Interface mutations in a minibinder designed against a DUF6948 domain-containing protein

The target is a DUF6948 domain-containing protein from Paracoccaceae.

Target sequence: MIDTTEYKAAPGLTDDLIGRHVIIRSNYAGVHAGTLTAVGPGGKVRLSASRRLWYWWAAQGHTLTGVALHGLKADKSKIAGALDDIVILDACEIIPTTAQAQASIEEAPTYEP

Starting binder sequence: QRLSIELDAQNPASQEILDILEDADAEDVEVEPVGPGSPFDDYDKIIIELVDKDGEEKIRVTTIARNGKVIDTVKPGTEASKKLLKILEENQ

The predicted pose of the binder on its target:
């Protein structure tokens, strides 16, 4: 008799990120920030309250990890309005944000081209 | 005659160009994203050039990554434009 509980895999790499505010980098869909609600196979991720970072400058430095640590220069960045829900099909990075960065990103004015 | 140079990500002038764009007033820079957005930490090269647009000579900076590019066109006569023109001339 095999106990299926003993064969249950360890928590997946991204399990502890579900429910956290993250930045997603996608080679095809660009950069998005929002609450991670699901991760699927092949780099699929689902976000709630997502905003696309069309054009971003980190509060410190020039890196996307700098955005995740410190937030944005909001007056220099162009951040889209929030969507309730989105699935990105090809995430290559899932970057959890600090509380400071989350607030910076969420408070940025909405860019309308 | 249009001036243009191409700088790889390892050239110190590439970092200097990004520093200048970061410090520029938002109203002095027209941004045209092409593809997935700003590749400032994952770019292969920067092209800086003097172009004729709308009857004016303007500095245009194109930051190019594998997955896209961003074009920043800088308003002439601004501090950012003067600094960028100096870099363009010094790296001929």
């Amino acid at each position: 008799m095999i106990d299926t509980t003993e064969y249950k895999a360890a928590p997946g790499l991204t399990d502890d990120l579900i429910g956290r505010h993250v930045i997603i980098r996608s080679n095809y869909a660009g950069v998005h920030a929002g609450t991670l609600t699901a991760v699927g196979p092949g780099g699929k991720v689902r976000l709630s309250a997502s905003r696309r970072l069309w054009y971003w400058w980190a509060a410190q430095g020039h890196t996307l990890t700098g955005v995740a640590l410190h937030g944005l220069k909001a007056d220099k960045s162009k951040i889209a309005g929030a969507l309730d829900d989105i699935v990105i099909l090809d995430a290559c990075e899932i970057i959890p944000t600090t509380a400071q960065a989350q607030a910076s990103i969420e408070e940025a004015p909405t860019y309308e081209p | 005659q249009r001036l243009s140079i191409e700088l790889d990500a390892q050239n110190p002038a590439s970092q200097e160009i990004l520093d200048i764009l970061e410090d520029a007033d938002a109203e002095d820079v027209e941004v045209e994203p092409v593809g997935p957005g700003s590749p400032f930490d994952d770019y292969d090269k920067i092209i800086i050039e003097l172009v004729d647009k709308d009857g004016e000579e303007k500095i245009r900076v194109t930051t190019i990554a594998r997955n896209g590019k961003v074009i920043d066109t800088v308003k002439p006569g601004t501090e950012a434009s003067k600094k960028l023109l100096k870099i363009l001339e010094e790296n001929q």

Every structure and every effect on binding described here is predicted by computation, not measured.

The first candidate carries E22H in the binder's first helix, and the modelled interface improves. Glutamate forms a salt bridge with target K73 and hydrogen bonds with target H62 and K76. Histidine instead rests against target W57, H62 and K73 and hydrogen-bonds to the backbone of target A58. A polar ring appears to suit this aromatic patch better than a carboxylate does. This candidate becomes the incumbent, the design on which further mutations are made.

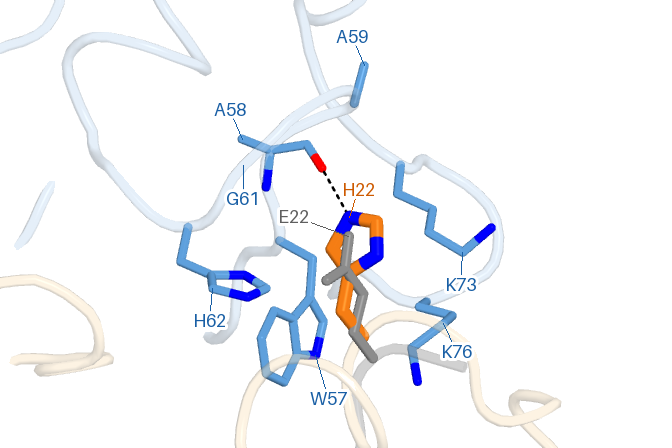
E22H near target W57, A58, H62 and K73, with the old side chain gray, the new one orange and target residues blue. These views use one predicted model apiece and draw its polar contacts as dashes; some don't hold up in repeat predictions, and the text doesn't count them.

With S38D, in a binder loop, the modelled interface deteriorates. Aspartate gains a salt bridge to target R25 and touches target V31 and W56, but gives up serine's hydrogen bond to the W56 backbone. The new charge pair may not repay that loss and the cost of partly burying a carboxylate.

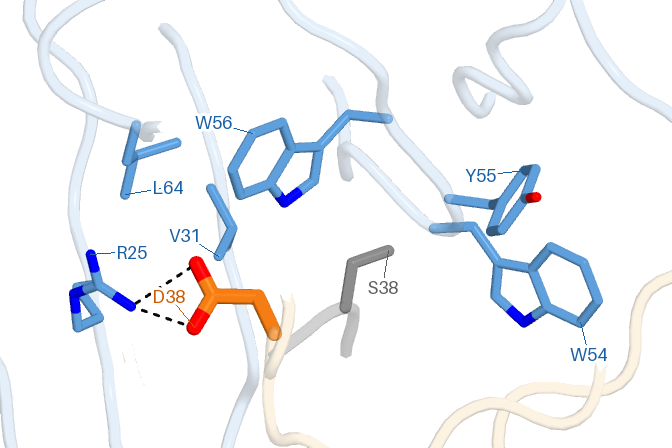
S38D among target R25, V31 and W56.

Combining L21I and F40S makes the modelled interface deteriorate sharply. In the incumbent, binder L21 and F40 both lie against target W57, and F40 also meets target Y55. The candidate cannot be placed reliably on the target, so its contacts cannot be compared. Disturbed packing around W57 is a plausible cause, although neither mutation can be singled out.

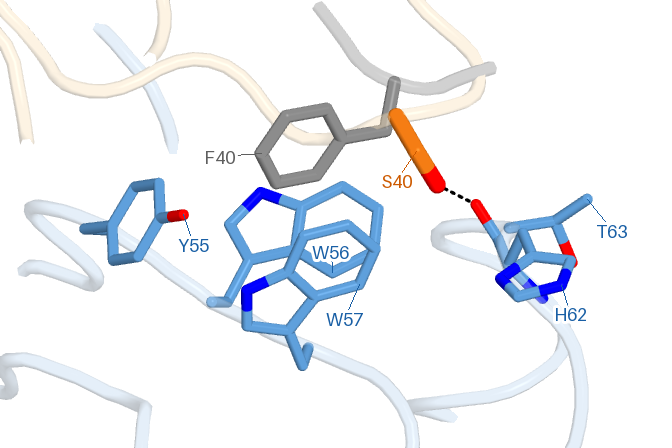
F40S beside target Y55, W56 and W57.

The modelled interface deteriorates with L18I, in the first helix. Leucine touches target H62, and isoleucine keeps that contact while adding target W57, so the contacts do not explain the result. The lower helix propensity of a beta-branched residue may contribute.

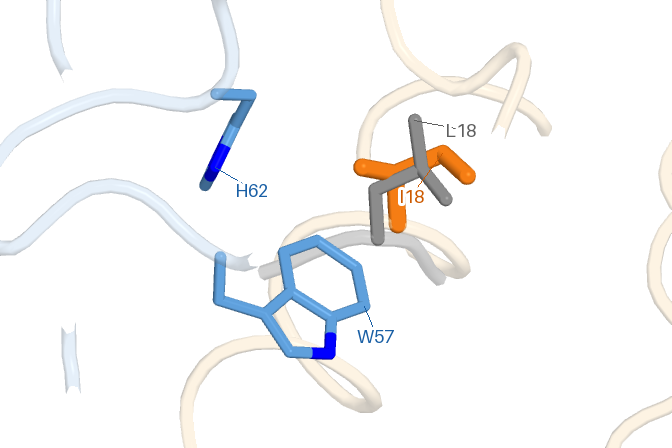
L18I next to target W57 and H62.

A candidate bearing L21H, A24V, V31I and P36F shows a large deterioration of the modelled interface. Binder positions 21 and 24 keep their backbone hydrogen bonds to target K76, but I31 lacks valine's contact with target K78. Whereas binder P36 touches target N27 and bonds through its backbone to target R52, phenylalanine finds no lasting partner. These losses could matter, but the effects of the four mutations cannot be separated.

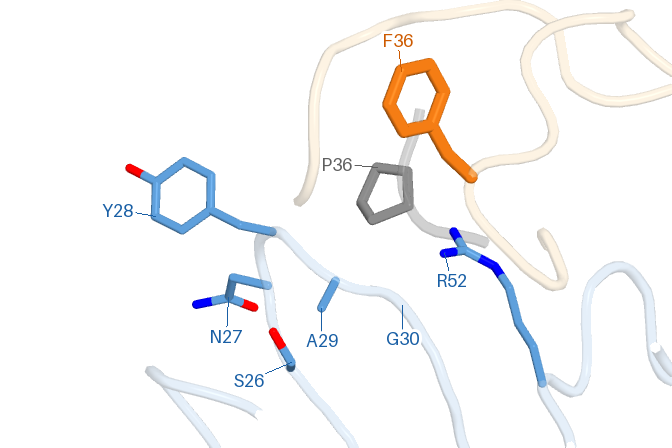
P36F with target residues S26 to G30 and R52.

F40N causes the modelled interface to deteriorate. Phenylalanine lies against target Y55 and W57, while asparagine leaves Y55, touches target W56 and W57, and hydrogen-bonds to the W56 backbone. Binder S38 loses its own bond to that backbone, and binder A26 parts from target K76. One hydrogen bond thus replaces another, perhaps leaving the lost aromatic packing uncompensated.

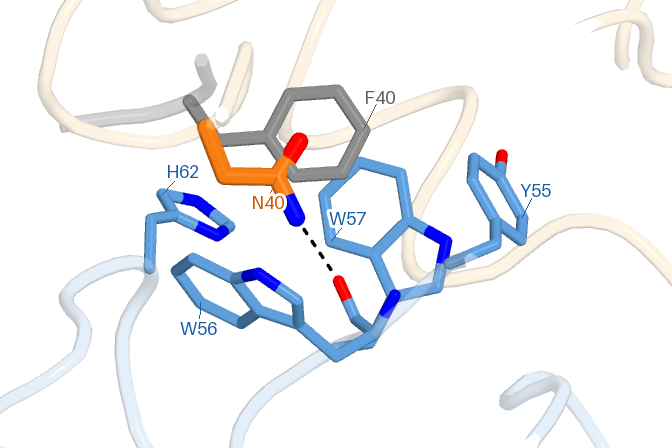
F40N alongside target Y55, W56 and W57.

When D19T, P33V, P36V and F40Q are made together, the modelled interface improves. Binder T19 preserves the hydrogen bond to target H62, and V33, like proline, only grazes target W54 and Y55. Binder V36 touches target Y28 in place of N27 and retains the backbone bond to target R52. Binder Q40 takes over from S38 in bonding to the target W56 backbone, while binder L18 gains contact with target W57 and binder H22 bonds to the target G61 backbone. Glutamine makes the same contacts as the unfavorable asparagine, so those contacts alone cannot account for the gain. All four mutations enter the incumbent, with their individual contributions unresolved.

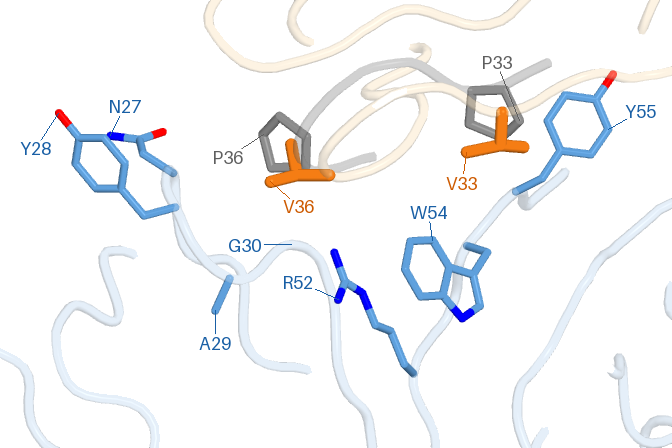
P36V and P33V near target N27, Y28, R52, W54 and Y55.

The next candidate adds the loop mutations D42N and R66F, which improve the modelled interface. Binder position 42 stays at the fringe of target R25. Binder R66 has no stable partner, whereas phenylalanine settles against target N27. Binder V33 and S38 also gain contact with target Y55, and V36 with target G30, although binder N67 leaves target Y28. Closer packing may underlie the gain, but neither mutation is tested alone. Both are carried forward.

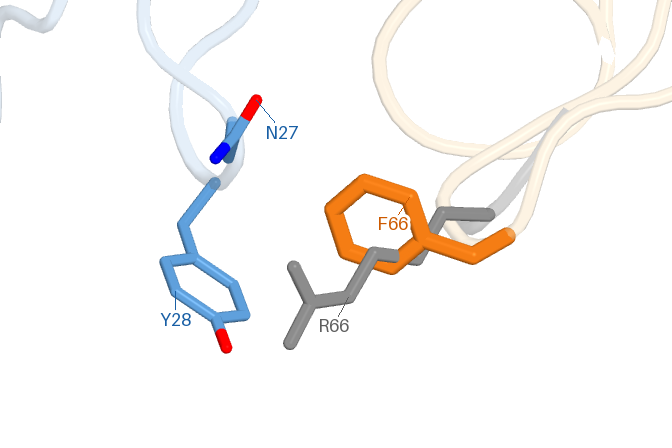
R66F beside target N27 and Y28.

A24I with G35E produces a marked deterioration of the modelled interface. Binder position 24 keeps its backbone bond to target K76, and E35 gains a salt bridge to target R52, which glycine only brushes. Further along the loop, however, binder V36 loses target G30, and S38 loses both target Y55 and a backbone hydrogen bond with target W54. The loop may need glycine's flexibility, or isoleucine may be too bulky at position 24.

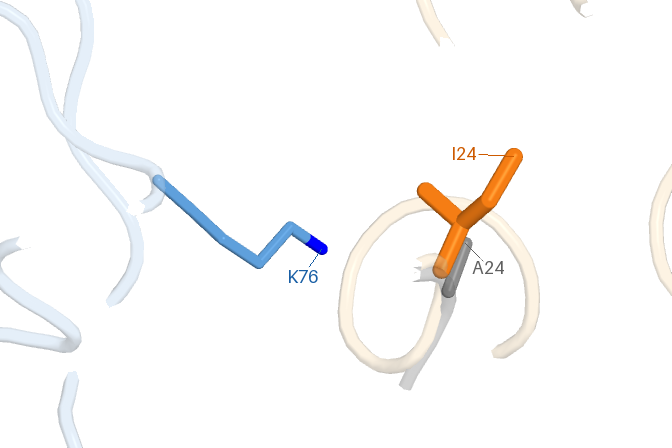
A24I next to target K76.

The modelled interface is essentially unchanged by D23H and V31A. Binder position 23 remains peripheral, while A31 keeps valine's contact with target Y55 but no longer reaches target K78. Binder L18 also draws away from target W57 and H62. These losses seem tolerable in this combination, and the incumbent is retained.

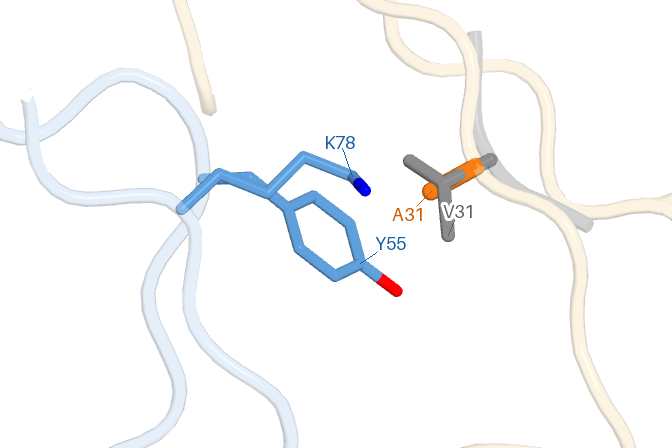
V31A with target Y55 and K78.

V33L, in the binder's second strand, leaves the modelled interface about as it was. The longer side chain adds target W54 to the existing contact with target Y55, while binder V36 loses target G30. There appears to be room for leucine but no net benefit, and valine stays.

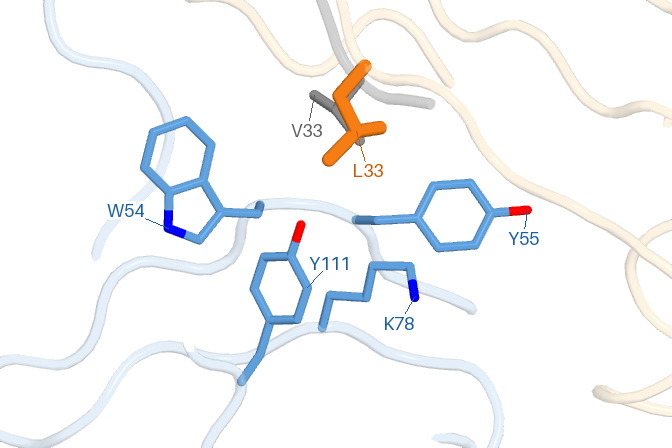
V33L near target W54, Y55, K78 and Y111.

Pairing L18V with D23R makes no appreciable difference to the modelled interface. Valine touches target W57 and H62 as leucine does, and arginine only skirts target K73 and K76. Binder S38 shifts from target Y55 to W56 and gains hydrogen bonds to the target backbone at L53 and W54. Tolerance of a charge reversal suggests that binder position 23 contributes little. Neither mutation is adopted.

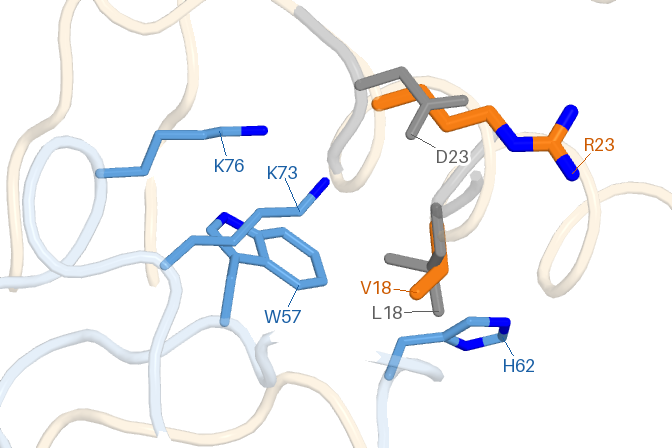
L18V and D23R with target W57, H62, K73 and K76.

With A24Q alone, the modelled interface deteriorates. The backbone hydrogen bond to target K76 persists, and the contacts offer no explanation. Since valine and isoleucine here also appear in unfavorable candidates, this binder loop may prefer a small residue.

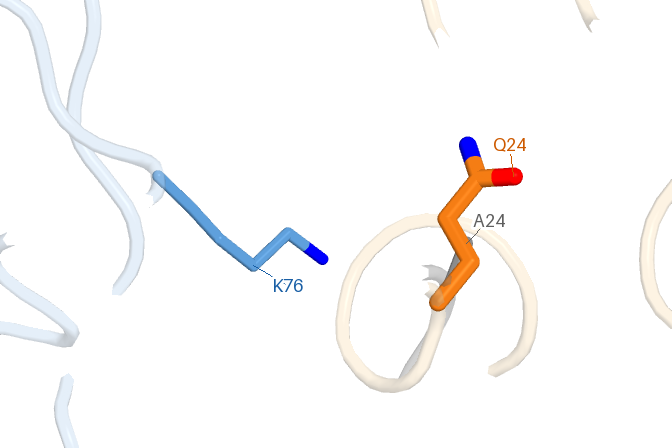
A24Q beside target K76.

The loop mutation D41Y makes the modelled interface deteriorate severely. Aspartate forms a salt bridge with target R25, hydrogen-bonds to the backbone of target L64, and fits against target W56, T63 and L64. Tyrosine merely leans on R25 and W56, with both polar interactions gone. The site seems suited to a compact carboxylate that can engage the arginine and the backbone at once.

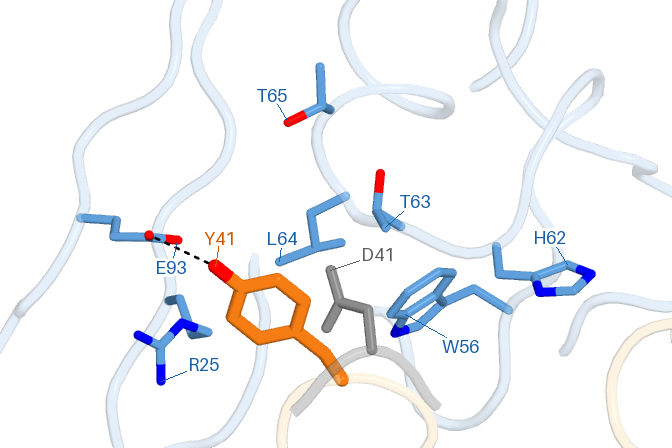
D41Y among target R25, W56, T63 and L64.

For the candidate with V36W and F66H, the modelled interface deteriorates. Tryptophan keeps target Y28 and the backbone bond to target R52, adds target A29, and exchanges packing on target G30 for a backbone hydrogen bond. Histidine replaces phenylalanine's packing on target N27 with hydrogen bonds, and binder S38 loses target Y55. The extra bonds bring no net gain, possibly because they compete with water or because the large indole displaces the loop.

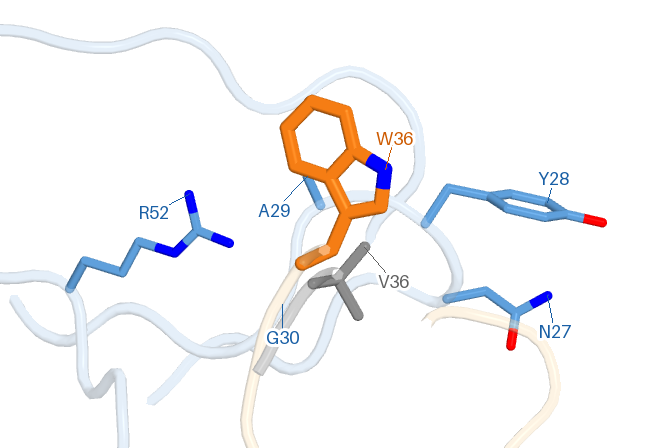
V36W near target Y28, A29, G30 and R52.

T19L and A24E together lead to a deterioration of the modelled interface. Leucine touches target G61 and H62 but cannot make threonine's side-chain hydrogen bond, while glutamate keeps the backbone bond to target K76. Binder S38 slips from target W54 and Y55 toward W56. Losing the bond to H62 may be costly, though a larger residue at position 24 could suffice, as A24Q suggests.

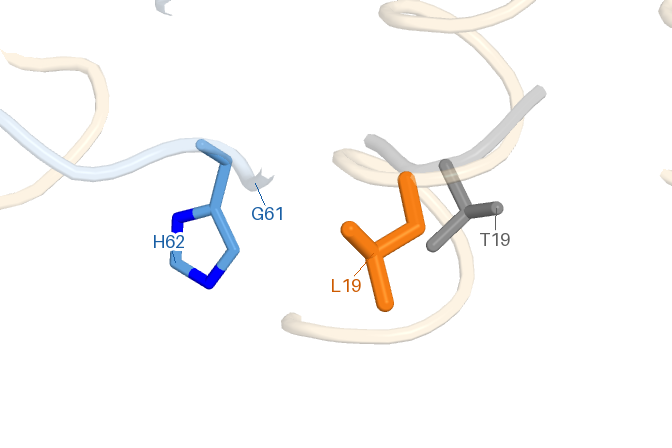
T19L next to target G61 and H62.

The modelled interface deteriorates when L18I accompanies D41F. Isoleucine preserves the contacts with target W57 and H62, but phenylalanine touches only target T63, forfeiting the salt bridge to target R25 and the bond to the target L64 backbone. This fits a preference for aspartate, although L18I is itself unfavorable in an earlier incumbent and may share responsibility.

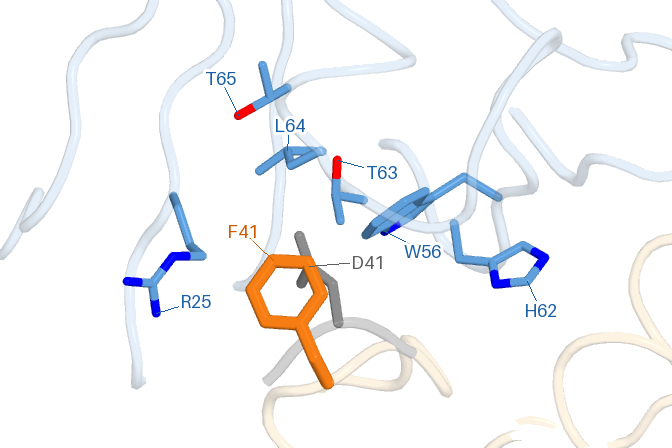
D41F with target R25, W56, T63 and L64.

In the candidate combining D41N and D72L, the modelled interface deteriorates. Asparagine is close to aspartate in size but uncharged, and it makes only glancing contact with target R25, W56, T63 and L64. Leucine, in the binder's fifth strand, still touches target Y55 but loses aspartate's hydrogen bond to it. Either loss of polar pairing could be responsible.

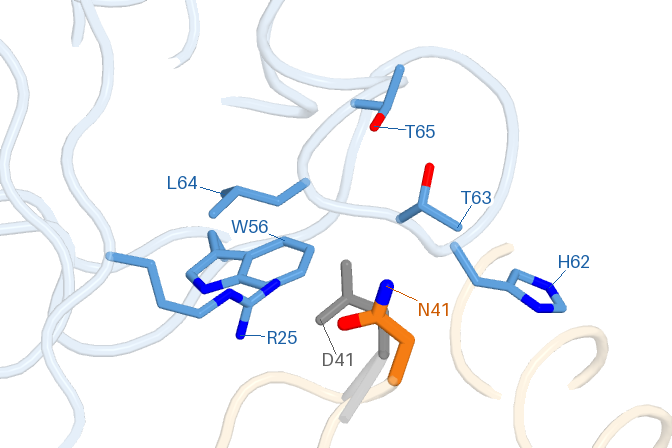
D41N alongside target R25, W56, T63 and L64.

D72N by itself makes the modelled interface deteriorate. Asparagine keeps a hydrogen bond to target Y55 but no longer packs against it. Binder V36 also loses target G30, and S38 loses its backbone bond with target W54. A carboxylate may be the better partner for the tyrosine hydroxyl, which would also fit the result with leucine.

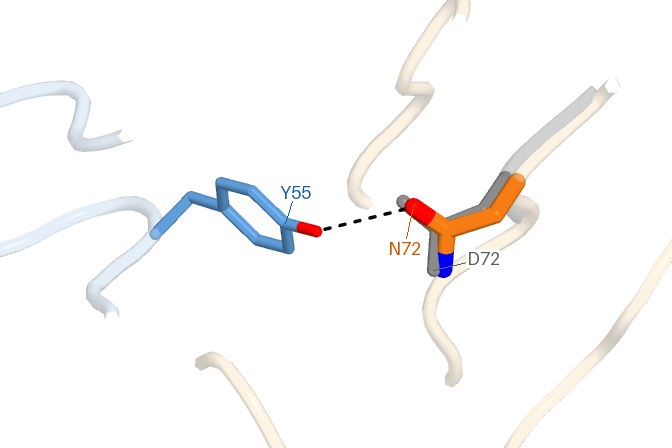
D72N beside target Y55.

The best design overall carries D19T, E22H, P33V, P36V, F40Q, D42N and R66F. Its modelled interface is greatly improved over the starting one and is predicted with confidence.

Final binder sequence: QRLSIELDAQNPASQEILTILHDADAEDVEVEVVGVGSPQDNYDKIIIELVDKDGEEKIRVTTIAFNGKVIDTVKPGTEASKKLLKILEENQ

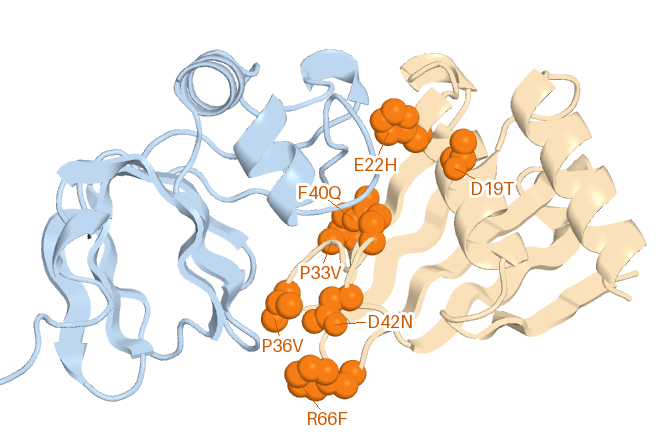
The final complex, with the target pale blue, the binder pale orange and side chains that differ from the start as orange spheres.

The predictions favor a binder that covers target Y55, W56 and W57 and surrounds them with well-placed polar contacts. In the binder's first helix, this means leucines at 18 and 21 against target W57, histidine at 22 against target W57 and H62, and a hydrogen-bonding residue at 19 for H62. Target Y55 is met by binder valines 31, 33 and 70, serine at 38 and aspartate at 72. Aspartate is also favored at binder position 41, where it links target R25 to the L64 backbone. Binder V36, Q40 and F66 extend the interface to target Y28, the W56 backbone and N27, respectively, though their support comes only from combined mutations.

The predictions disfavor enlarging binder A24, replacing D41 or D72 with neutral residues, and introducing isoleucine at 18, aspartate at 38 or asparagine at 40. Less directly, they argue against large aromatics at binder position 36 and glutamate at 35, whereas positions 23 and 33 tolerate some variation. Overall, they favor preserving the fit of the binder loop spanning positions 35 to 41 over adding a salt bridge or hydrogen bond at its expense.